# Design review: a minibinder for an FmdE domain protein

The target was a formylmethanofuran dehydrogenase subunit E (FmdE) domain-containing protein from Bacillota, possibly a single domain of it.

Target sequence: MALVESLTIGTVLVSQELMGLVNYHGHLCPELAIGYRVSRIAMNSLHITRENSLDFIAGAANSSSAVDAIQYLTGCTIGKQNFFIEDVGKHVYFFVKKPLDAPNNKGLFIKMKTPVYYPRLTDCVMDQNVEINSLTREQILKYRAVIDQAIGKILHRADNSLFDIHFADFGKEFFYRDTRWFN

Starting design, a helical minibinder of 65 residues: MTEKEEREKFLKKFGKILSKEVKKSPDNAFETFVKQYRYYGKKFGEEFALELFKIFLKIFFKLVD

The predicted pose of the binder on its target:
Amino acid sequence: MALVESLTIGTVLVSQELMGLVNYHGHLCPELAIGYRVSRIAMNSLHITRENSLDFIAGAANSSSAVDAIQYLTGCTIGKQNFFIEDVGKHVYFFVKKPLDAPNNKGLFIKMKTPVYYPRLTDCVMDQNVEINSLTREQILKYRAVIDQAIGKILHRADNSLFDIHFADFGKEFFYRDTRWFN
Amino acid sequence: MTEKEEREKFLKKFGKILSKEVKKSPDNAFETFVKQYRYYGKKFGEEFALELFKIFLKIFFKLVD
């Protein structure tokens, strides 16, 4: 039975796939949604599945919730030693099929080009005289509406509106120029 | 020079060379990396080749913006 179109989290409609990711991660947030989109782009572009994930390497330039999405969806994981994090605080991601020197091999870079800004709840309560437990129901609902709007933007904007997407092809003919760099 | 010393010497130089290539373009840097990965993977094994890949990602992620 397909339940995809009836699923919501807050005011956000979610697919069955996204709901599974949220259940794994524990909640839906903007960074998780970014990682979801990045994963779908890479899986579609490189034909990655959980069944063939050992054929691929993935990397992320941050340690945000996006890395949970990538590991869950693509099956490239730290535990399989085919997912690498080099945290420099950037929404930049890399995917490539192994072996890297196979003919006609394509590598994929994905960089988020227009960050979706959203305040954190703690930003709203960083006033010295406000305790987080004292927030009214209205303040909490307003905050969640802002977050849900940001998530909606991330889930529904076009790929090229959110990301710069770059490909590289390694084919057998890739250029060999000058090995003297290393002698 | 021992094989271990040769590997350490190469790793020191690899970061400098790759940084220059990333400044020229990400595609050039990626092609340079793949060439070195192939050559030194055959020479020193897959674990060493993955060390090159980690260096590549670190440099590339810092410089591509």

The site lay on target strands bearing Ile57, Phe84, Val92, Phe94, Phe109 and Lys111, and on loops around Lys90, Leu100 and the stretch from Phe170 to Phe182. Every structure and every effect on binding described here was computed, not measured. The starting design could not be placed on the target with confidence.

Each mutant was made from, and compared with, the working design, meaning the best one up to that point. Edits always refer to binder residues.

## 1. Arg38His/Phe53Leu

With Arg38His/Phe53Leu, predicted affinity increased greatly, and the mutant became the working design. The binder now had a defined position. His38, on helix 2, lay against target Asp101 and Gly171 and hydrogen-bonded to the backbone of target Phe170. Leu53, on helix 3, nestled among target Ile57, Phe94 and Leu100.

A compact polar ring plausibly suited the exposed loop backbone, while a branched aliphatic side chain suited the hydrophobic patch. Since the edits came together, neither could be credited alone.

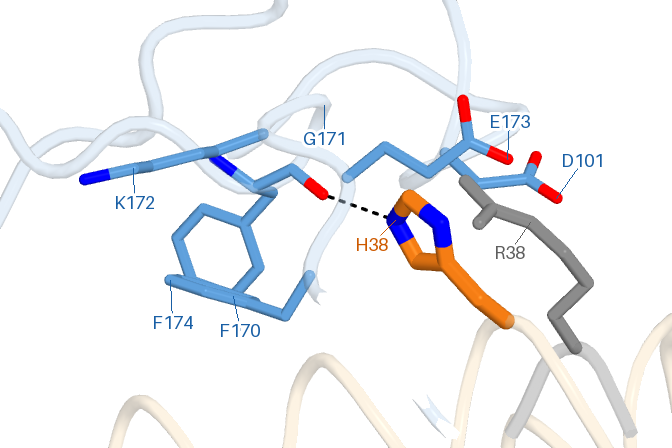
Arg38His near target Asp101 and Phe170 to Phe174, with the old side chain in gray, the new one in orange and target residues in blue. Each close-up shows one of several predicted models, with close polar atoms joined by dashes; some don't hold up in repeat predictions, and the text doesn't count them.

## 2. Phe10Met/His38Tyr/Leu53Tyr

The Phe10Met/His38Tyr/Leu53Tyr mutant was expected to be a much weaker binder and was discarded. No reliable binding mode remained. Phe10, on helix 1, had rested on target Phe182, while His38 and Leu53 had held the loop and the hydrophobic patch. Tyrosine is larger than either and may have crowded both spots, also bringing a hydroxyl into nonpolar surroundings at 53. The loss could not be assigned to one edit.

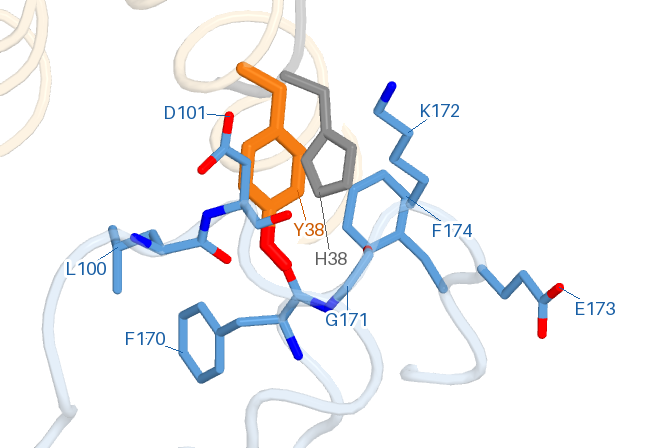
His38Tyr beside target Leu100, Asp101 and Phe170 to Phe174.

## 3. Lys13Ile/Phe14Tyr

Predicted affinity decreased with Lys13Ile/Phe14Tyr, so the working design was unchanged. On helix 1, Lys13 had only grazed the target's C-terminal Trp181 to Asn183, and Phe14 had leaned on target Phe182. Neither replacement kept a lasting contact.

The binder shifted, gaining a salt bridge from its Glu46 to target Lys98 and new packing on target Trp181 and Phe182. However, binder Ile17, Phe33 and Val34 came away from target Phe182, Phe170 and Phe174, respectively. The new contacts apparently did not make up for the lost ones.

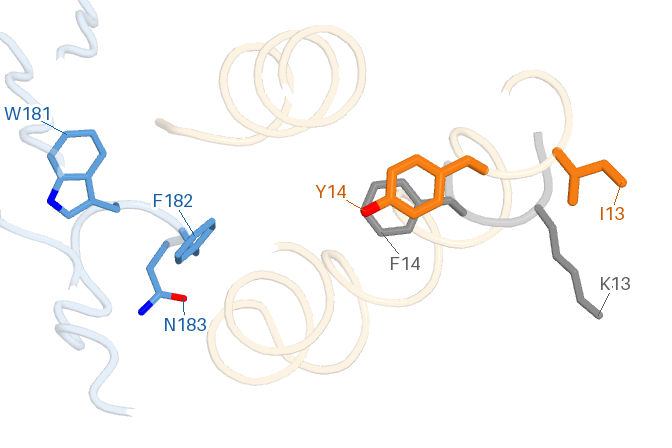
Lys13Ile and Phe14Tyr near target Trp181, Phe182 and Asn183.

## 4. Phe33Lys/Lys35Met/Phe60Arg

Phe33Lys/Lys35Met/Phe60Arg brought a large decrease in predicted affinity and was not kept. The mutant could no longer be positioned with confidence. Binder Phe33, on helix 2, had covered target Phe170, and binder Phe60, on helix 3, had covered target Phe109. Putting charges in place of these aromatic partners was a likely cause. Lys35 had touched target Phe174 and Thr179, so its replacement may also have mattered.

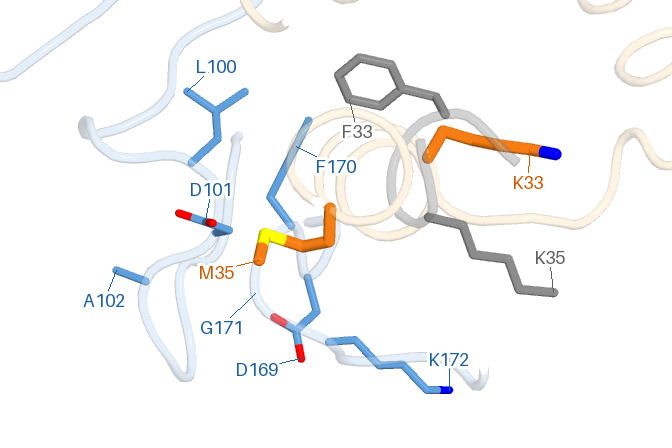
Lys35Met and Phe33Lys laid onto the earlier design's pose, near target Leu100 to Ala102 and Asp169 to Lys172.

## 5. Lys62Arg

The Lys62Arg mutant was expected to be a weaker binder and was set aside. Lys62, late in helix 3, had lain along target Val88 and made a backbone hydrogen bond to target Lys90. Arginine preserved both and added a salt bridge to target Glu86, but binder His38 lost its packing on target Gly171. An exposed ion pair often gains little because it competes with water, though the contacts did not clearly explain the decrease.

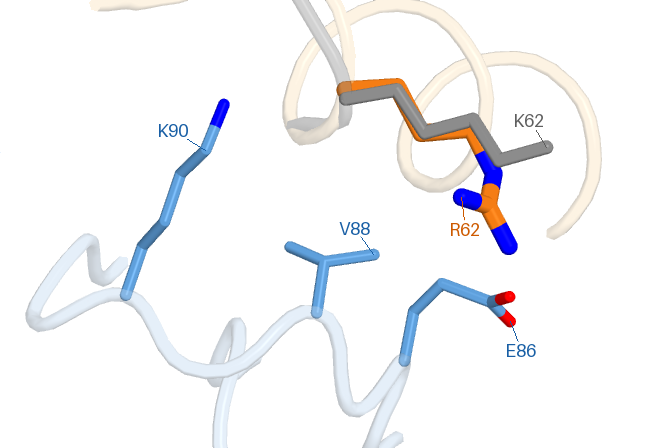
Lys62Arg with target Glu86, Val88 and Lys90.

## 6. Glu31Ser

Glu31Ser decreased predicted affinity and was dropped. Glu31, on helix 2, had rested against target Phe174, whereas serine only brushed target Phe175. The binder moved: its Val64 reached target Val92, but its Ile17, Phe30 and Val34 lost target Phe182, Asp169 and Phe174, respectively. Serine was perhaps too small to support this aromatic loop.

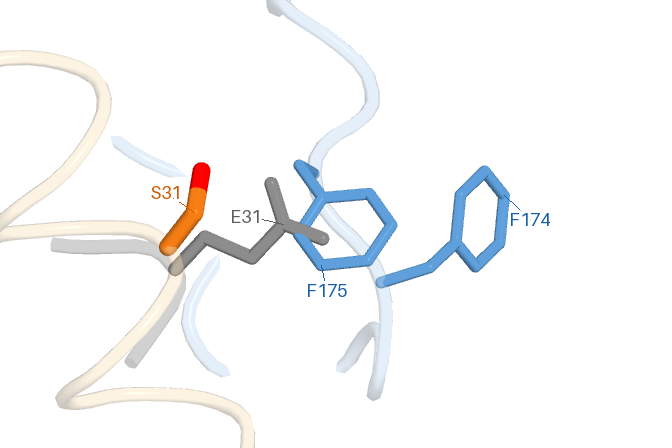
Glu31Ser next to target Phe174 and Phe175.

## 7. Gln36His/Val64Glu

Gln36His/Val64Glu gave a mutant expected to be a weaker binder, and the working design stood. Gln36, on helix 2, had been marginally in touch with target Thr179 and Phe182, and histidine found no stable partner. Val64, in the binder's tail, had contacted target Lys111 and made a backbone hydrogen bond to target Lys90.

Glutamate formed a salt bridge with target Lys111 and touched target Val92, but that hydrogen bond disappeared. Binder Ile17, Val34 and Leu53 also lost target Phe182, Phe170 and Leu100, respectively. As with Lys62Arg, a new ion pair came with losses elsewhere.

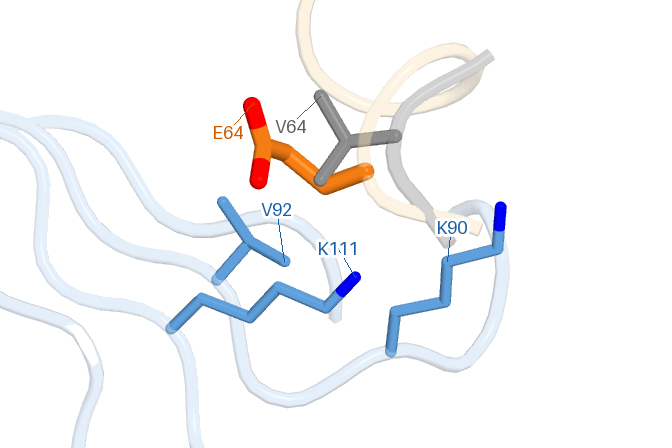
Val64Glu among target Lys90, Val92 and Lys111.

## 8. Glu31Asn/Gln36Tyr/Val64Ile

Predicted affinity increased with Glu31Asn/Gln36Tyr/Val64Ile, and this mutant became the working design. Asn31 kept the contact with target Phe174 that serine had lost, suggesting that sufficient size mattered more than charge there. Tyr36 had no persistent target contact, and binder Ile17 came away from target Phe182.

Ile64 retained the backbone hydrogen bond to target Lys90 and the packing on target Lys111, and extended to target Val92. That extra nonpolar contact was a plausible source of the gain, but no mutant isolated it.

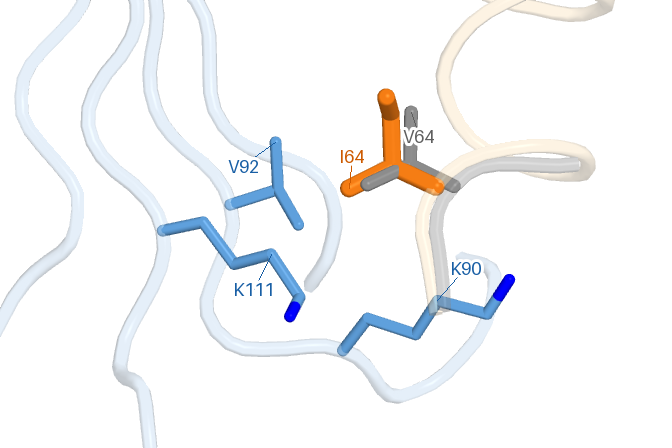
Val64Ile among target Lys90, Val92 and Lys111.

## 9. Tyr36Leu

The Tyr36Leu mutant was expected to be a weaker binder and was not adopted. Neither side chain stayed in touch with the target, so the contacts did not explain the result. Tyrosine may have acted indirectly, for example by steadying the binder's helices.

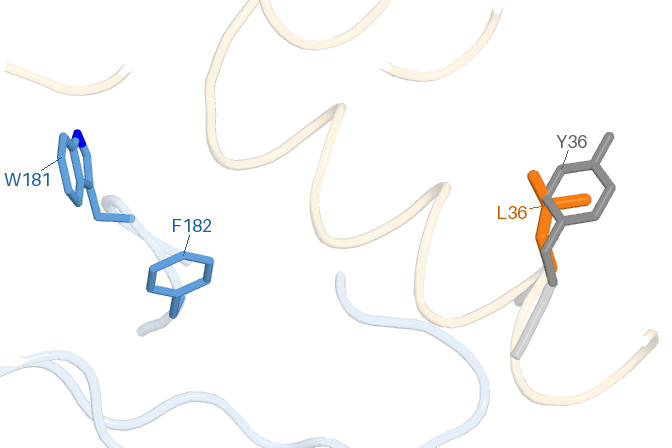
Tyr36Leu near target Trp181 and Phe182.

## 10. Leu53His/Ile64Lys

Predicted affinity decreased sharply for Leu53His/Ile64Lys, which was discarded. No dependable placement was found. Leu53 had been surrounded by target Ile57, Phe84, Phe94 and Leu100, a poor setting for a polar imidazole. Lys64 would have put a positive charge near target Lys90 and Lys111, where isoleucine had packed. Either mismatch could have been responsible.

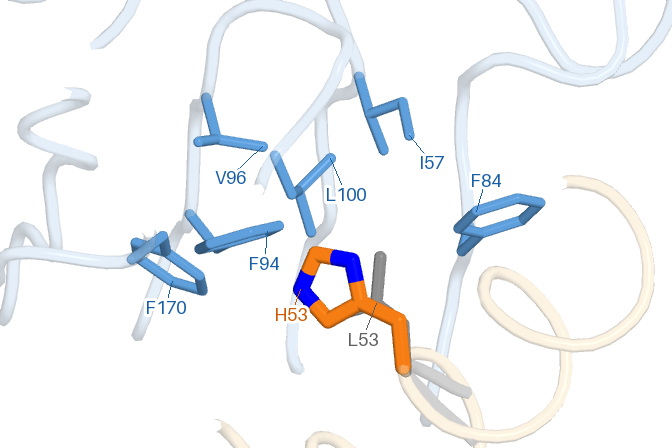
Leu53His laid onto the earlier design's pose, amid target Ile57, Phe84, Phe94, Val96, Leu100 and Phe170.

## 11. Lys35Val/Leu53Met/Lys62Glu

With Lys35Val/Leu53Met/Lys62Glu, the design was expected to be a much weaker binder, and the edits were not kept. Its position on the target became uncertain. Lys35 had reached target Phe174 and Phe182, which the shorter valine might not do. Methionine kept position 53 hydrophobic but lacked leucine's branched shape. Glu62 reversed the charge of a residue that had lain on target Val88, near acidic target Glu86. These effects could not be separated.

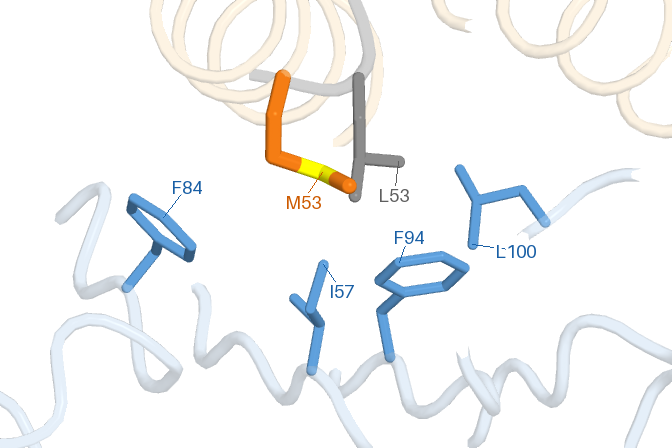
Leu53Met within target Ile57, Phe84, Phe94 and Leu100.

## 12. Leu50Ile

Leu50Ile increased predicted affinity and was carried into the working design. Leu50, on helix 3, had hardly reached target Ile57, whereas isoleucine sat against both target Ile57 and Phe84. On helix 2, binder Tyr37 gained packing on target Phe170 and hydrogen bonds to the backbones of target Leu100 and Phe170.

The isomers differ in where they branch, so shape was the likely explanation. A closer fit at the hydrophobic patch may also have seated the neighboring helix better.

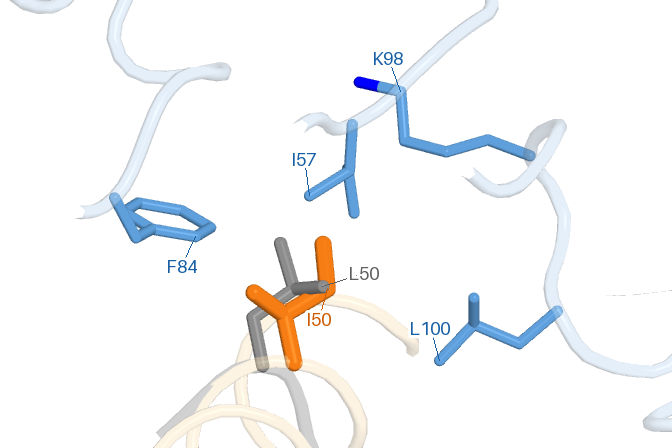
Leu50Ile with target Ile57, Phe84, Lys98 and Leu100.

## 13. Lys54Asn

A large decrease in predicted affinity followed Lys54Asn, and lysine was retained. Both side chains lay against target Phe84 from helix 3. Binder Leu57 gained target Phe109, while binder Phe61 lost target Glu86. These modest changes did not account for so large an effect. Lysine's long aliphatic stem may have covered the ring better, and asparagine is also less favorable in a helix.

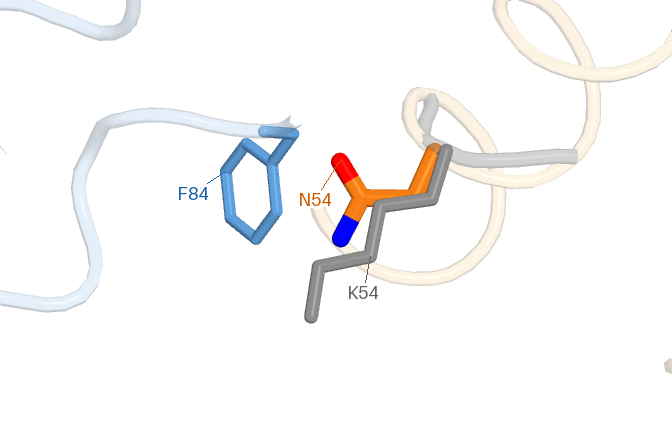
Lys54Asn against target Phe84.

## 14. Asp27Glu/Tyr37Phe/Leu57Met

The Asp27Glu/Tyr37Phe/Leu57Met mutant was expected to be a much weaker binder and was set aside. Asp27, on helix 2, had touched target Arg177 and hydrogen-bonded to target Trp181, while glutamate held neither. Phe37 still lay against target Leu100 and Asp101 but, lacking the hydroxyl, lost the bonds to the target backbone, along with packing on target Phe170.

Met57 kept leucine's contact with target Phe94 and added target Gly59 and Glu86. Elsewhere, binder His38 and Lys42 lost target Glu173, and binder Glu46 lost its hydrogen bond to the backbone of target Leu100. The added packing seemingly could not offset a disrupted polar network.

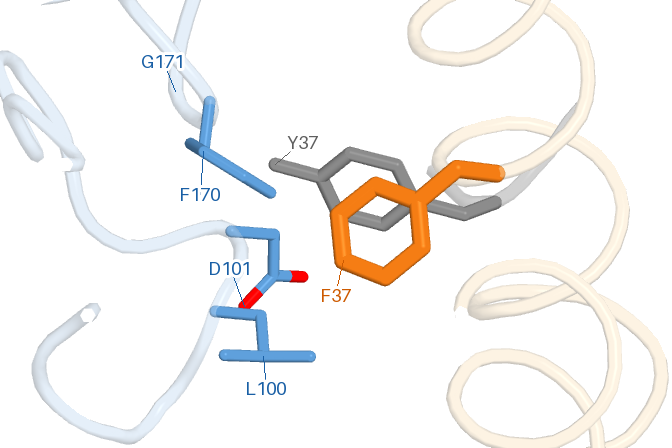
Tyr37Phe beside target Leu100, Asp101, Phe170 and Gly171.

## 15. Asp27Lys/His38Gly/Ile50Gln

For Asp27Lys/His38Gly/Ile50Gln, predicted affinity decreased greatly, and the working design stayed as it was. Lys27 touched target Thr179 in place of target Arg177 and Trp181. His38 had fitted against target Asp101 and Gly171 to Glu173, hydrogen-bonding to the backbones of target Phe170 and Lys172, but glycine kept only a faint contact with target Asp101.

Gln50 still met target Ile57 and Phe84, now with a polar side chain. The binder shifted, and its Tyr37 lost the hydrogen bonds to the target backbone. Removing the histidine ring probably loosened the loop, although all three edits could have contributed.

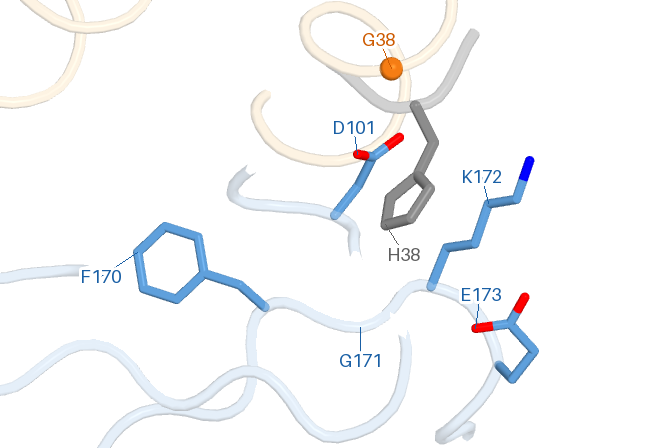
His38Gly beside target Asp101 and Phe170 to Glu173.

## The best design and what the target favors

The best design was mutant 12, which differed from the start by Glu31Asn/Gln36Tyr/Arg38His/Leu50Ile/Phe53Leu/Val64Ile. It had a confidently modelled interface and was expected to be a much stronger binder than the starting design.

Final sequence: MTEKEEREKFLKKFGKILSKEVKKSPDNAFNTFVKYYHYYGKKFGEEFAIELLKIFLKIFFKLID

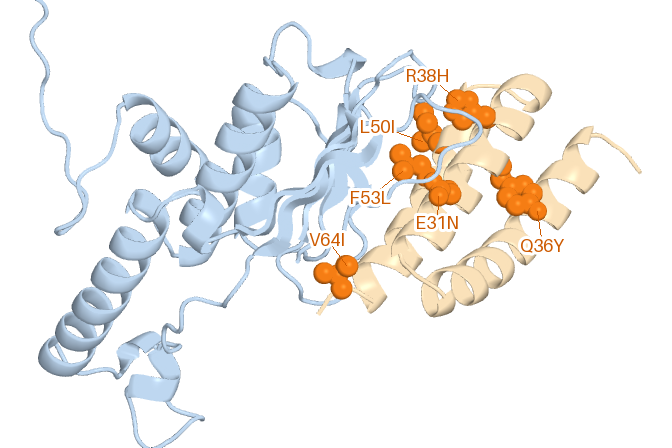
The final complex, with the target in pale blue, the binder in pale orange and side chains that differ from the start as orange spheres.

On helix 3, the predictions favored branched aliphatic side chains, Ile50 and Leu53, against the patch formed by target Ile57, Phe84, Phe94 and Leu100, with a long Lys54 alongside. Binder Leu57, Phe60 and Phe61 extended the nonpolar face over target Val92, Phe94 and Phe109. In the tail, Ile64 combined packing on target Val92 and Lys111 with a backbone hydrogen bond to target Lys90.

On helix 2, they favored polar rings, Tyr37 and His38, able to hydrogen-bond to the target backbone at Leu100, Phe170 and Lys172. Binder Phe30 and Phe33 covered target Phe170, Asp27 bonded to target Trp181, and Asn31 met the target's aromatic loop. Tyr36 was preferred to leucine despite making no lasting contact.

The predictions disfavored shortening Lys54 to asparagine or placing serine at 31. Mutants that put charged or polar groups on the hydrophobic face, or replaced Tyr37 or His38, also fared poorly, though always with other edits present. Added salt bridges did not raise predicted affinity when existing packing or backbone hydrogen bonds were lost.